Designing a nanobody against a Streptomyces STAS domain protein

The target is a STAS domain-containing protein from an unclassified Streptomyces; the sequence may represent one domain of it.

Target sequence: MTYSEAAPVARESGAGRSGARSPSRATASDPAQMMVVEYEHHGVWVVAAHGACDLQSVAGLEEALTTAVWRHPKVVLDASGISFADSSLLNVLIMAHRAGALRLAAPRPQLQRLLGLTGLDAVLYVRATVEEAAVC

Starting nanobody: EVQLVESGGGLVQPGGSLRLSCAASDYTFRFYSAGWYRQAPGKGREFVAAIYRGGRTDYADSVKGRFTISRDNSKNTVYLQMNSLRAEDTAVYYCAAMPRDSLYLKYWGQGTQVTVSS

Predicted starting complex, target first:
Amino acid sequence: MTYSEAAPVARESGAGRSGARSPSRATASDPAQMMVVEYEHHGVWVVAAHGACDLQSVAGLEEALTTAVWRHPKVVLDASGISFADSSLLNVLIMAHRAGALRLAAPRPQLQRLLGLTGLDAVLYVRATVEEAAVC
Amino acid sequence: EVQLVESGGGLVQPGGSLRLSCAASDYTFRFYSAGWYRQAPGKGREFVAAIYRGGRTDYADSVKGRFTISRDNSKNTVYLQMNSLRAEDTAVYYCAAMPRDSLYLKYWGQGTQVTVSS
Repeated sequence: MTYSEAAPVARESGAGRSGARSPSRATASDPAQMMVVEYEHHGVWVVAAHGACDLQSVAGLEEALTTAVWRHPKVVLDASGISFADSSLLNVLIMAHRAGALRLAAPRPQLQRLLGLTGLDAVLYVRATVEEAAVC
Repeated sequence: EVQLVESGGGLVQPGGSLRLSCAASDYTFRFYSAGWYRQAPGKGREFVAAIYRGGRTDYADSVKGRFTISRDNSKNTVYLQMNSLRAEDTAVYYCAAMPRDSLYLKYWGQGTQVTVSS
């Protein structure tokens, strides 16, 4: 069971309204059909990705995550907008797992099933909401 | 396994300049993102500058306009040109790198001291 369906409060409770500026739009430059939006939430940098994530589209997200990890001690990938994922996203998540720097929030059912099939749901730090992913 | 070696630190007067170098032992370094952190006495380590895969650069607000990061892939080296130095820039400067197959700063140098003092 996930928390995201039962508690949309995470997106409404001002998750993107932490009072810190959200100046970064640098990652929106990329052509693939994936859009990335970034903001700070209670001392944690959130990278929110939207669209289908596959080999053709993943590069912009990987660049955004690389930049975020250089600048911020805690980074959450908000996967609530990721409509499709394949091994290209999983490779990114595996790279992030090694240091524990990256946390995954709110995967949709397709991604959740992929994580389950590969066993990555037992290895990665996955939470139902951005708020929950940010706590640790 | 990559070894990072910093050089170019030293004592300089306010307003002066220094150029730090970070040489890597492995030529796959050209595919890594690389950059600099610093740590002043009694403070935490803070981001200074990075040069990402593909060549894009990024800077902390406190150094933007005064510091320039660059890299020379033929020499496996990343540089930090530091101009208009201030007392607040006094710190140990560390080179760091993130390999292309990783999303964390895996490799770190031993640090080079920069002291800005009148």

The site is helical, comprising target residues between Glu62 and Arg71 and between Val92 and Ala99. Numbering runs sequentially along each chain, without an antibody scheme. All structures and binding outcomes here are computed rather than measured. Each step makes replacements in the reference, the best nanobody so far, and they carry forward only if the variant takes its place.

1. Problem: Binder Ser102 grazes target Met95, and binder Leu105 rests on target Trp70. What do S102E and L105P do in CDR3? Solution: They are predicted to destabilize the complex greatly. No reliable pose emerges, so contacts cannot explain why.

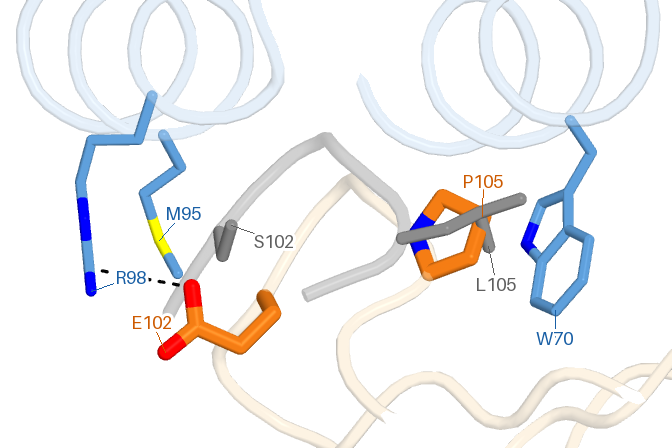
S102E and L105P, with old side chains gray, new ones orange, and target Trp70, Met95 and Arg98 blue. The close-ups each come from a single predicted structure, whose polar contacts are dashed; some don't hold up in repeat predictions, and the text doesn't count them.

2. Problem: In CDR2, Tyr52 lies against target Thr66, Thr67 and Trp70, the last also touched by binder Leu105. How does Y52F with L105V fare? Solution: A much weaker binder is expected. Its placement is uncertain; trimming two neighbors of the tryptophan may loosen the fit.

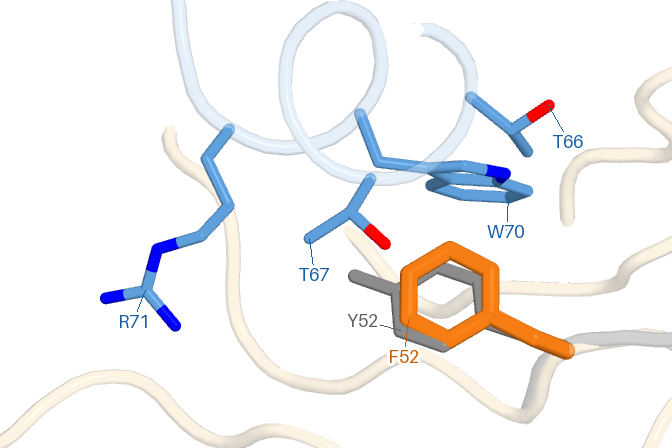
Y52F beside target Thr66, Thr67, Trp70 and Arg71.

3. Problem: Binder Arg56 forms a salt bridge with target Glu63 and a hydrogen bond to Thr67; binder Ala97 grazes target Trp70. What follows from R56L and A97F? Solution: Strong destabilization is predicted, without a dependable pose. Leucine cannot make either polar interaction, which may contribute.

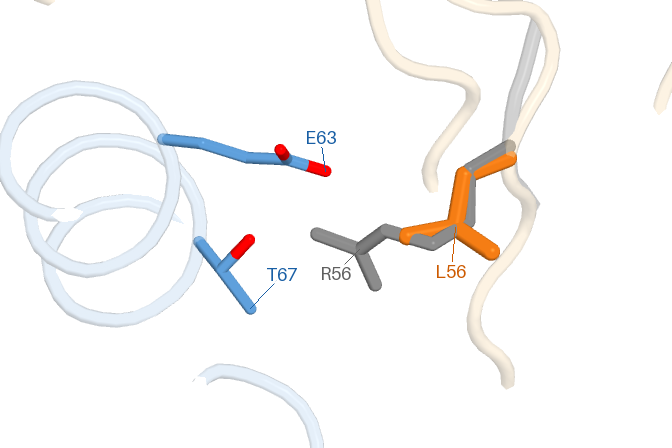
R56L beside target Glu63 and Thr67.

4. Problem: Binder Tyr52 and Met98 both touch target Thr66 and Trp70, plus Thr67 and Val69 respectively. What about Y52F with M98N? Solution: The variant is expected to be a weaker binder. Phe52 loses target Thr67, and Asn98 only skims target Trp70 and Ala99. Asparagine may be too short to replace methionine's packing.

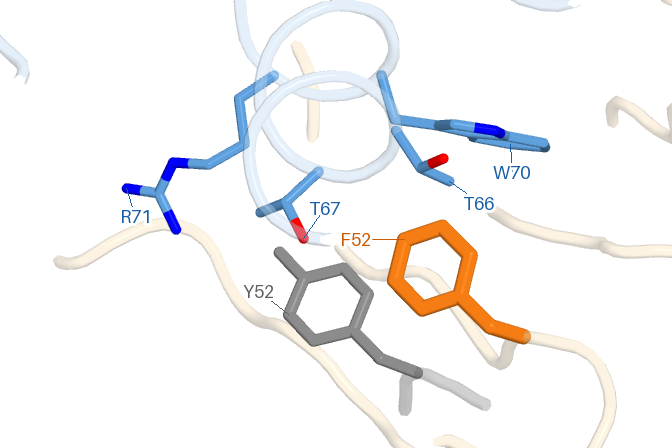
Y52F with target Thr66, Thr67, Trp70 and Arg71.

5. Problem: Binder Ala50 touches target Trp70, Ser102 grazes target Met95, and Tyr104 meets target Arg98 and Ala99. What do A50L, S102F and Y104M do? Solution: They are predicted to destabilize the complex severely. No trustworthy arrangement appears; leucine may crowd the tryptophan.

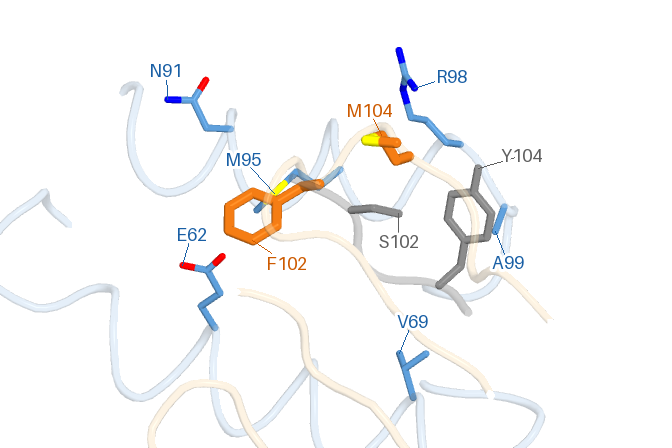
S102F and Y104M near target Met95, Arg98 and Ala99.

6. Problem: Binder Ala50 sits against target Trp70, and Asp58 forms a salt bridge with target Arg71. How do A50K and D58F fare? Solution: A far weaker binder is expected, with its pose unresolved. Removing the acid and adding a positive charge probably suits the target arginine poorly.

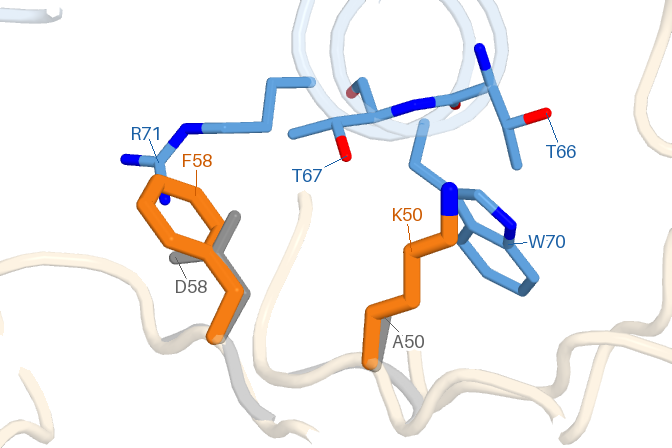
A50K and D58F near target Trp70 and Arg71.

7. Problem: Binder Ala97 skims target Trp70, while Leu105 presses against it. What follows from A97P and L105A? Solution: They are predicted to destabilize the complex greatly. No clear pose emerges; proline may distort the base of CDR3 while alanine removes packing surface.

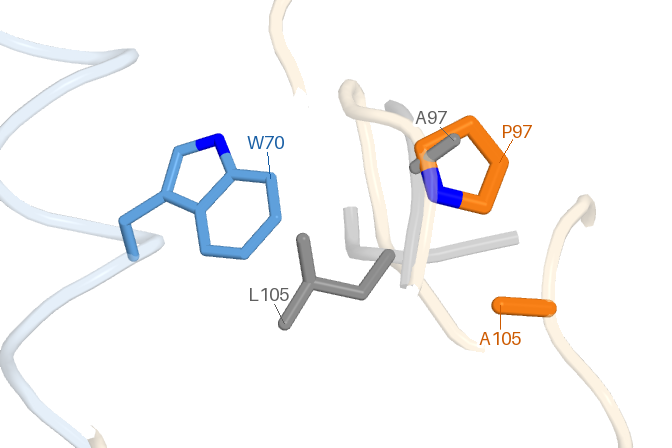
A97P and L105A beside target Trp70.

8. Problem: Binder Tyr52 and Leu105 contact target Trp70, and Tyr104 contacts target Arg98 and Ala99. What about Y52S, Y104I and L105F? Solution: The variant is expected to bind much more weakly. It cannot be placed reliably, perhaps because two contacting tyrosine rings disappear.

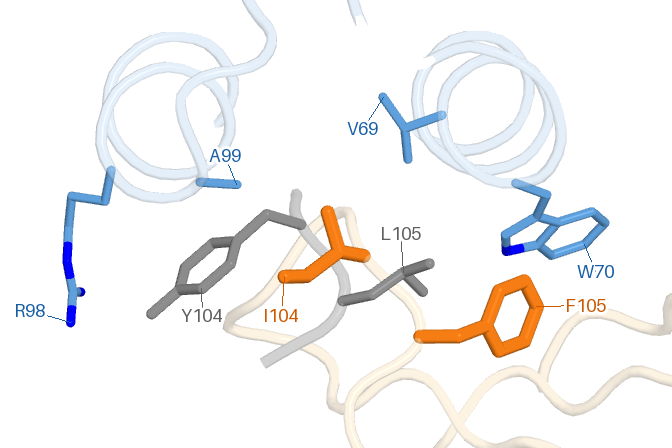
Y104I and L105F near target Val69, Trp70, Arg98 and Ala99.

9. Problem: The backbone of binder Tyr59 hydrogen-bonds to target Arg71, Ser102 grazes target Met95, and Tyr104 meets target Arg98 and Ala99. What do Y59R, S102E and Y104F do? Solution: They are predicted to stabilize the complex, and the variant becomes the reference. Arg59 keeps the backbone bond, and Glu102 has no lasting contact. Phe104 nestles among target Leu65, Thr66, Val69, Val92, Ala96 and Ala101, while binder Lys106 replaces Leu105 against target Trp70. Losing the hydroxyl plausibly lets the ring enter this largely nonpolar patch, though no replacement is tested alone.

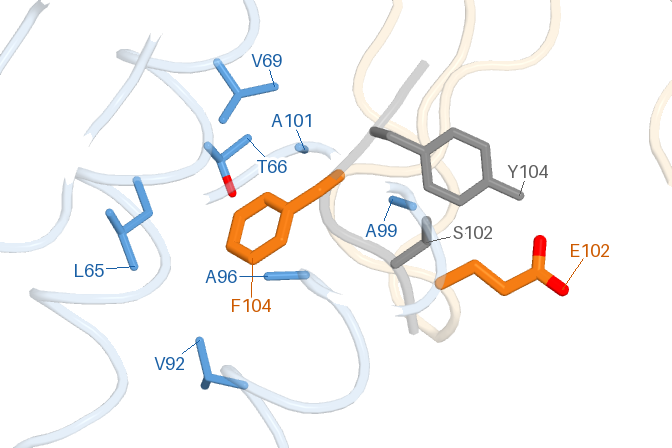
Y104F and S102E with target Leu65, Val69, Val92 and Ala96.

10. Problem: Binder Thr28, in CDR1, has no persistent contact, and Met98 rests on target Trp70. How do T28L and M98Q fare? Solution: A stronger binder is expected, giving a new reference. Leu28 remains unengaged. Gln98 keeps the packing and hydrogen-bonds to target Trp70 and the Thr66 backbone, possibly outweighing hydrogen bonds lost by binder Ser33 and Arg56.

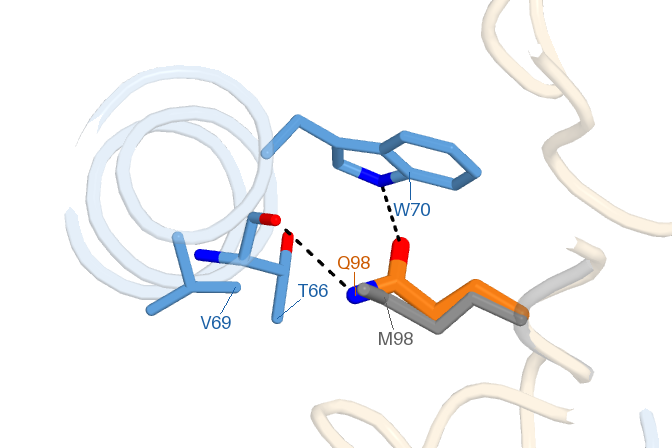
M98Q beside target Thr66, Val69 and Trp70.

11. Problem: Binder Tyr52 now touches target Thr67 and Trp70, while Leu105 grazes target Ala99. What follows from Y52F and L105P? Solution: The pair is predicted to stabilize the complex and joins the reference. In a shifted pose, Phe52 meets target Thr66 and Trp70, and Pro105 also lies on that tryptophan. Binder Arg56 regains its bond to target Thr67 and the binder's Asp101 backbone bonds to target Arg98, although Gln98 loses its bond to target Thr66. Both replacements appear in earlier rejected variants, so their value probably depends on the surrounding sequence.

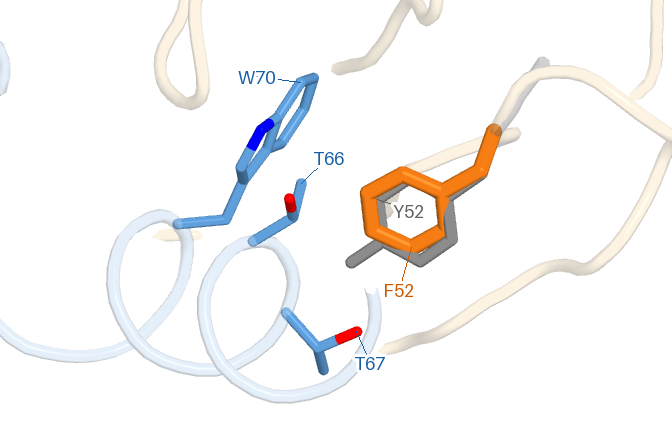
Y52F beside target Thr66, Thr67 and Trp70.

12. Problem: Binder Gly35 skims target Trp70. Binder Leu103 bonds to it through the backbone and touches target Glu62, Met95 and Ala96. What about G35T and L103V? Solution: A much weaker binder is expected, with no settled pose. Valine may lack the reach, or threonine may crowd the tryptophan.

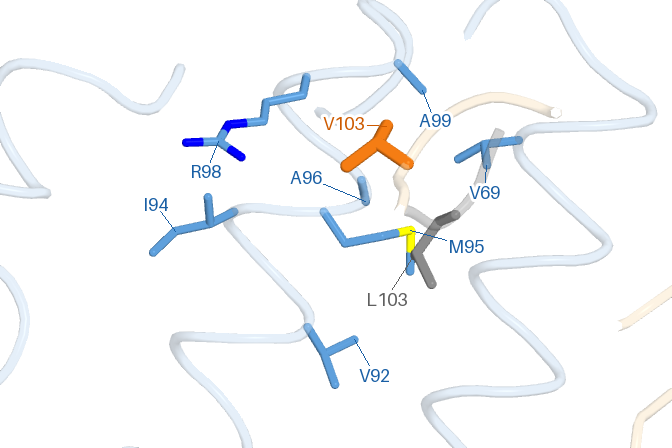
L103V near target Val92, Met95 and Ala96.

13. Problem: Binder Phe52 touches target Thr66 and Trp70; Arg56 pairs with target Glu63 and bonds to Thr67. What do F52W and R56E do? Solution: They are predicted to destabilize the complex sharply. The pose moves, Trp52 meets target Thr67 and Trp70, and Glu56 finds no steady partner, probably being repelled by target Glu63.

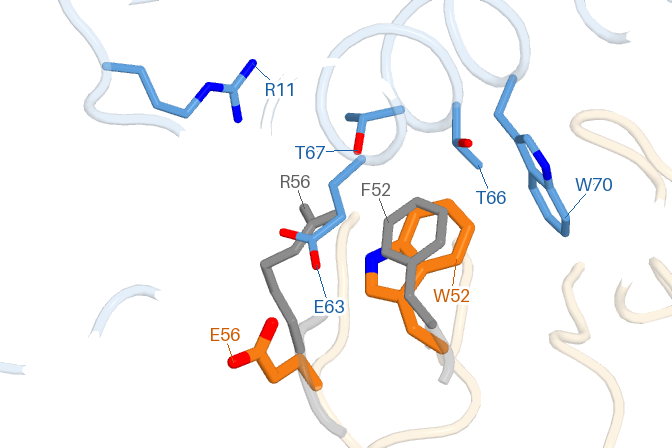
F52W and R56E near target Glu63, Thr67 and Trp70.

14. Problem: Binder Gly35 grazes target Trp70, Gln98 touches and hydrogen-bonds to it, and Asp58 pairs with target Arg71. How do G35Y, D58W and Q98W fare? Solution: A far weaker binder is expected. No credible pose appears; three bulky aromatics may overfill the interface while removing polar bonds.

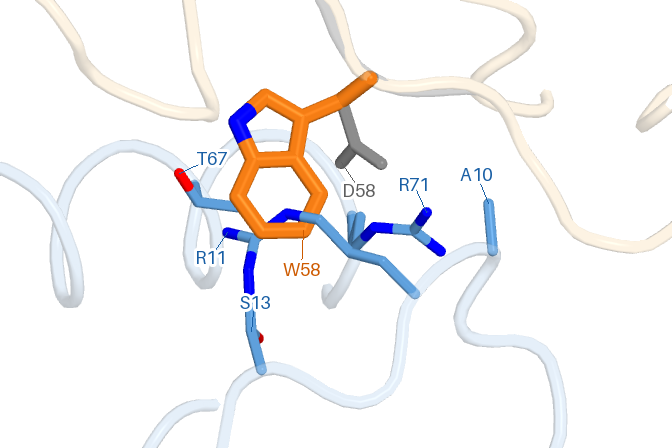
D58W near target Arg11, Thr67 and Arg71.

15. Problem: Binder Phe52 contacts target Thr66 and Trp70, Arg56 engages target Glu63 and Thr67, and the Arg59 backbone bonds to target Arg71. What follows from F52M, R56K and R59S? Solution: Strong destabilization is predicted. The pose shifts, with Met52 against target Thr67 and Trp70 and Ser59 keeping the backbone bond. Lys56 has no lasting contact, and binder Asp101 and Glu102 lose their bonds to target Arg98. Positive charge alone may be insufficient at position 56.

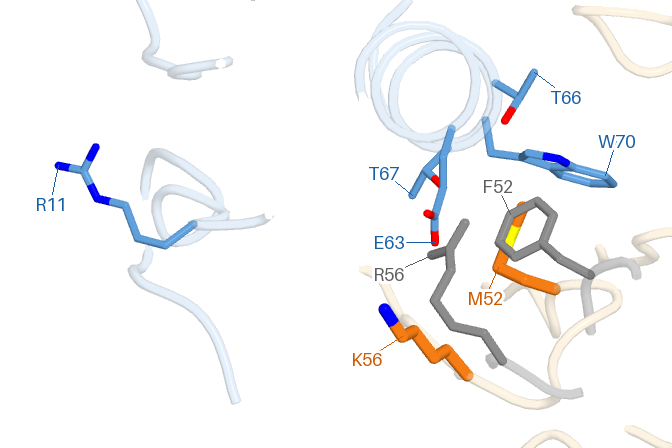
F52M and R56K near target Glu63, Thr67 and Trp70.

16. Problem: Binder Ala34 skims target Trp70, and Asp58 pairs with target Arg71. What about A34F and D58P? Solution: A weaker binder is expected. Phe34 still only skims the tryptophan, and Pro58 touches target Thr67. Binder Asp61 takes over the salt bridge, perhaps compensating partly.

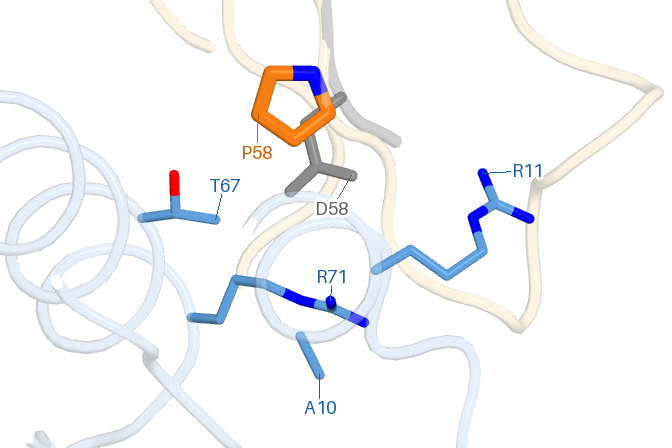
D58P near target Arg11, Thr67 and Arg71.

17. Problem: Binder Ala50 touches target Trp70, Arg100 grazes target Met95, and Phe104 lies against target Val69, Trp70 and Ala99. What do A50L, R100F and F104D do? Solution: They are predicted to destabilize the complex greatly. Leu50 contacts target Trp70, but binder Phe52 loses it. Phe100 has no steady partner, and Asp104 retains only target Ala99. A small acid probably suits this nonpolar patch poorly.

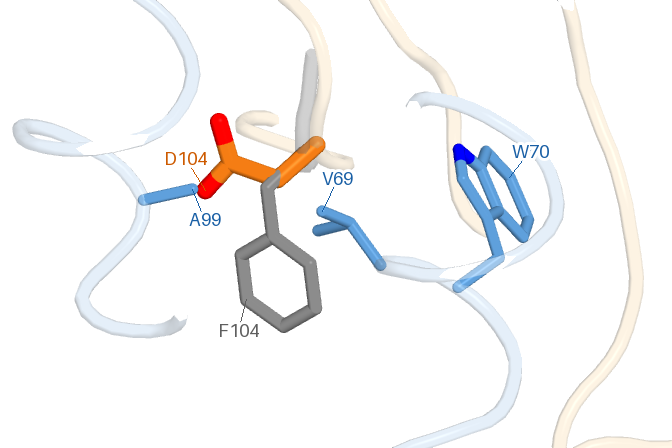
F104D beside target Val69, Trp70 and Ala99.

The best design comes from step 11 and carries T28L, Y52F, Y59R, M98Q, S102E, Y104F and L105P. It is expected to be a much stronger binder than the start, and its interface is modelled with confidence.

Final nanobody: EVQLVESGGGLVQPGGSLRLSCAASDYLFRFYSAGWYRQAPGKGREFVAAIFRGGRTDRADSVKGRFTISRDNSKNTVYLQMNSLRAEDTAVYYCAAQPRDELFPKYWGQGTQVTVSS

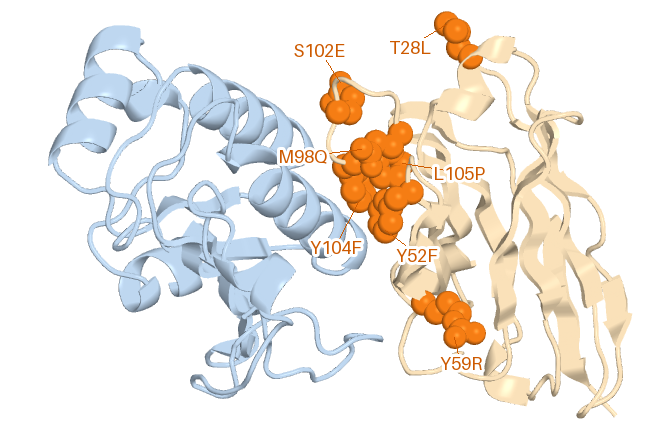
The final complex, with the target pale blue, the binder pale orange and side chains differing from the start as orange spheres.

The predictions favor a close enclosure of target Trp70 by binder Tyr37, Phe47, Ala50, Phe52, Gln98, Phe104 and Pro105. The preferred pattern is a small side chain at 50, phenyl rings at 52 and 104, a hydrogen-bonding glutamine at 98 and, in this setting, proline at 105. Binder Leu103 extends the nonpolar contact to target Met95 and Ala96. Around this core, binder Arg56, Asp58 and Glu102 form salt bridges with target Glu63, Arg71 and Arg98 respectively, while binder position 59 contributes through its backbone.

Because replacements come in groups, individual preferences remain inferences. The predictions argue against added bulk at binder positions 35 and 50, giving up Arg56 or Asp58, shortening Leu103, and placing an acid at 104.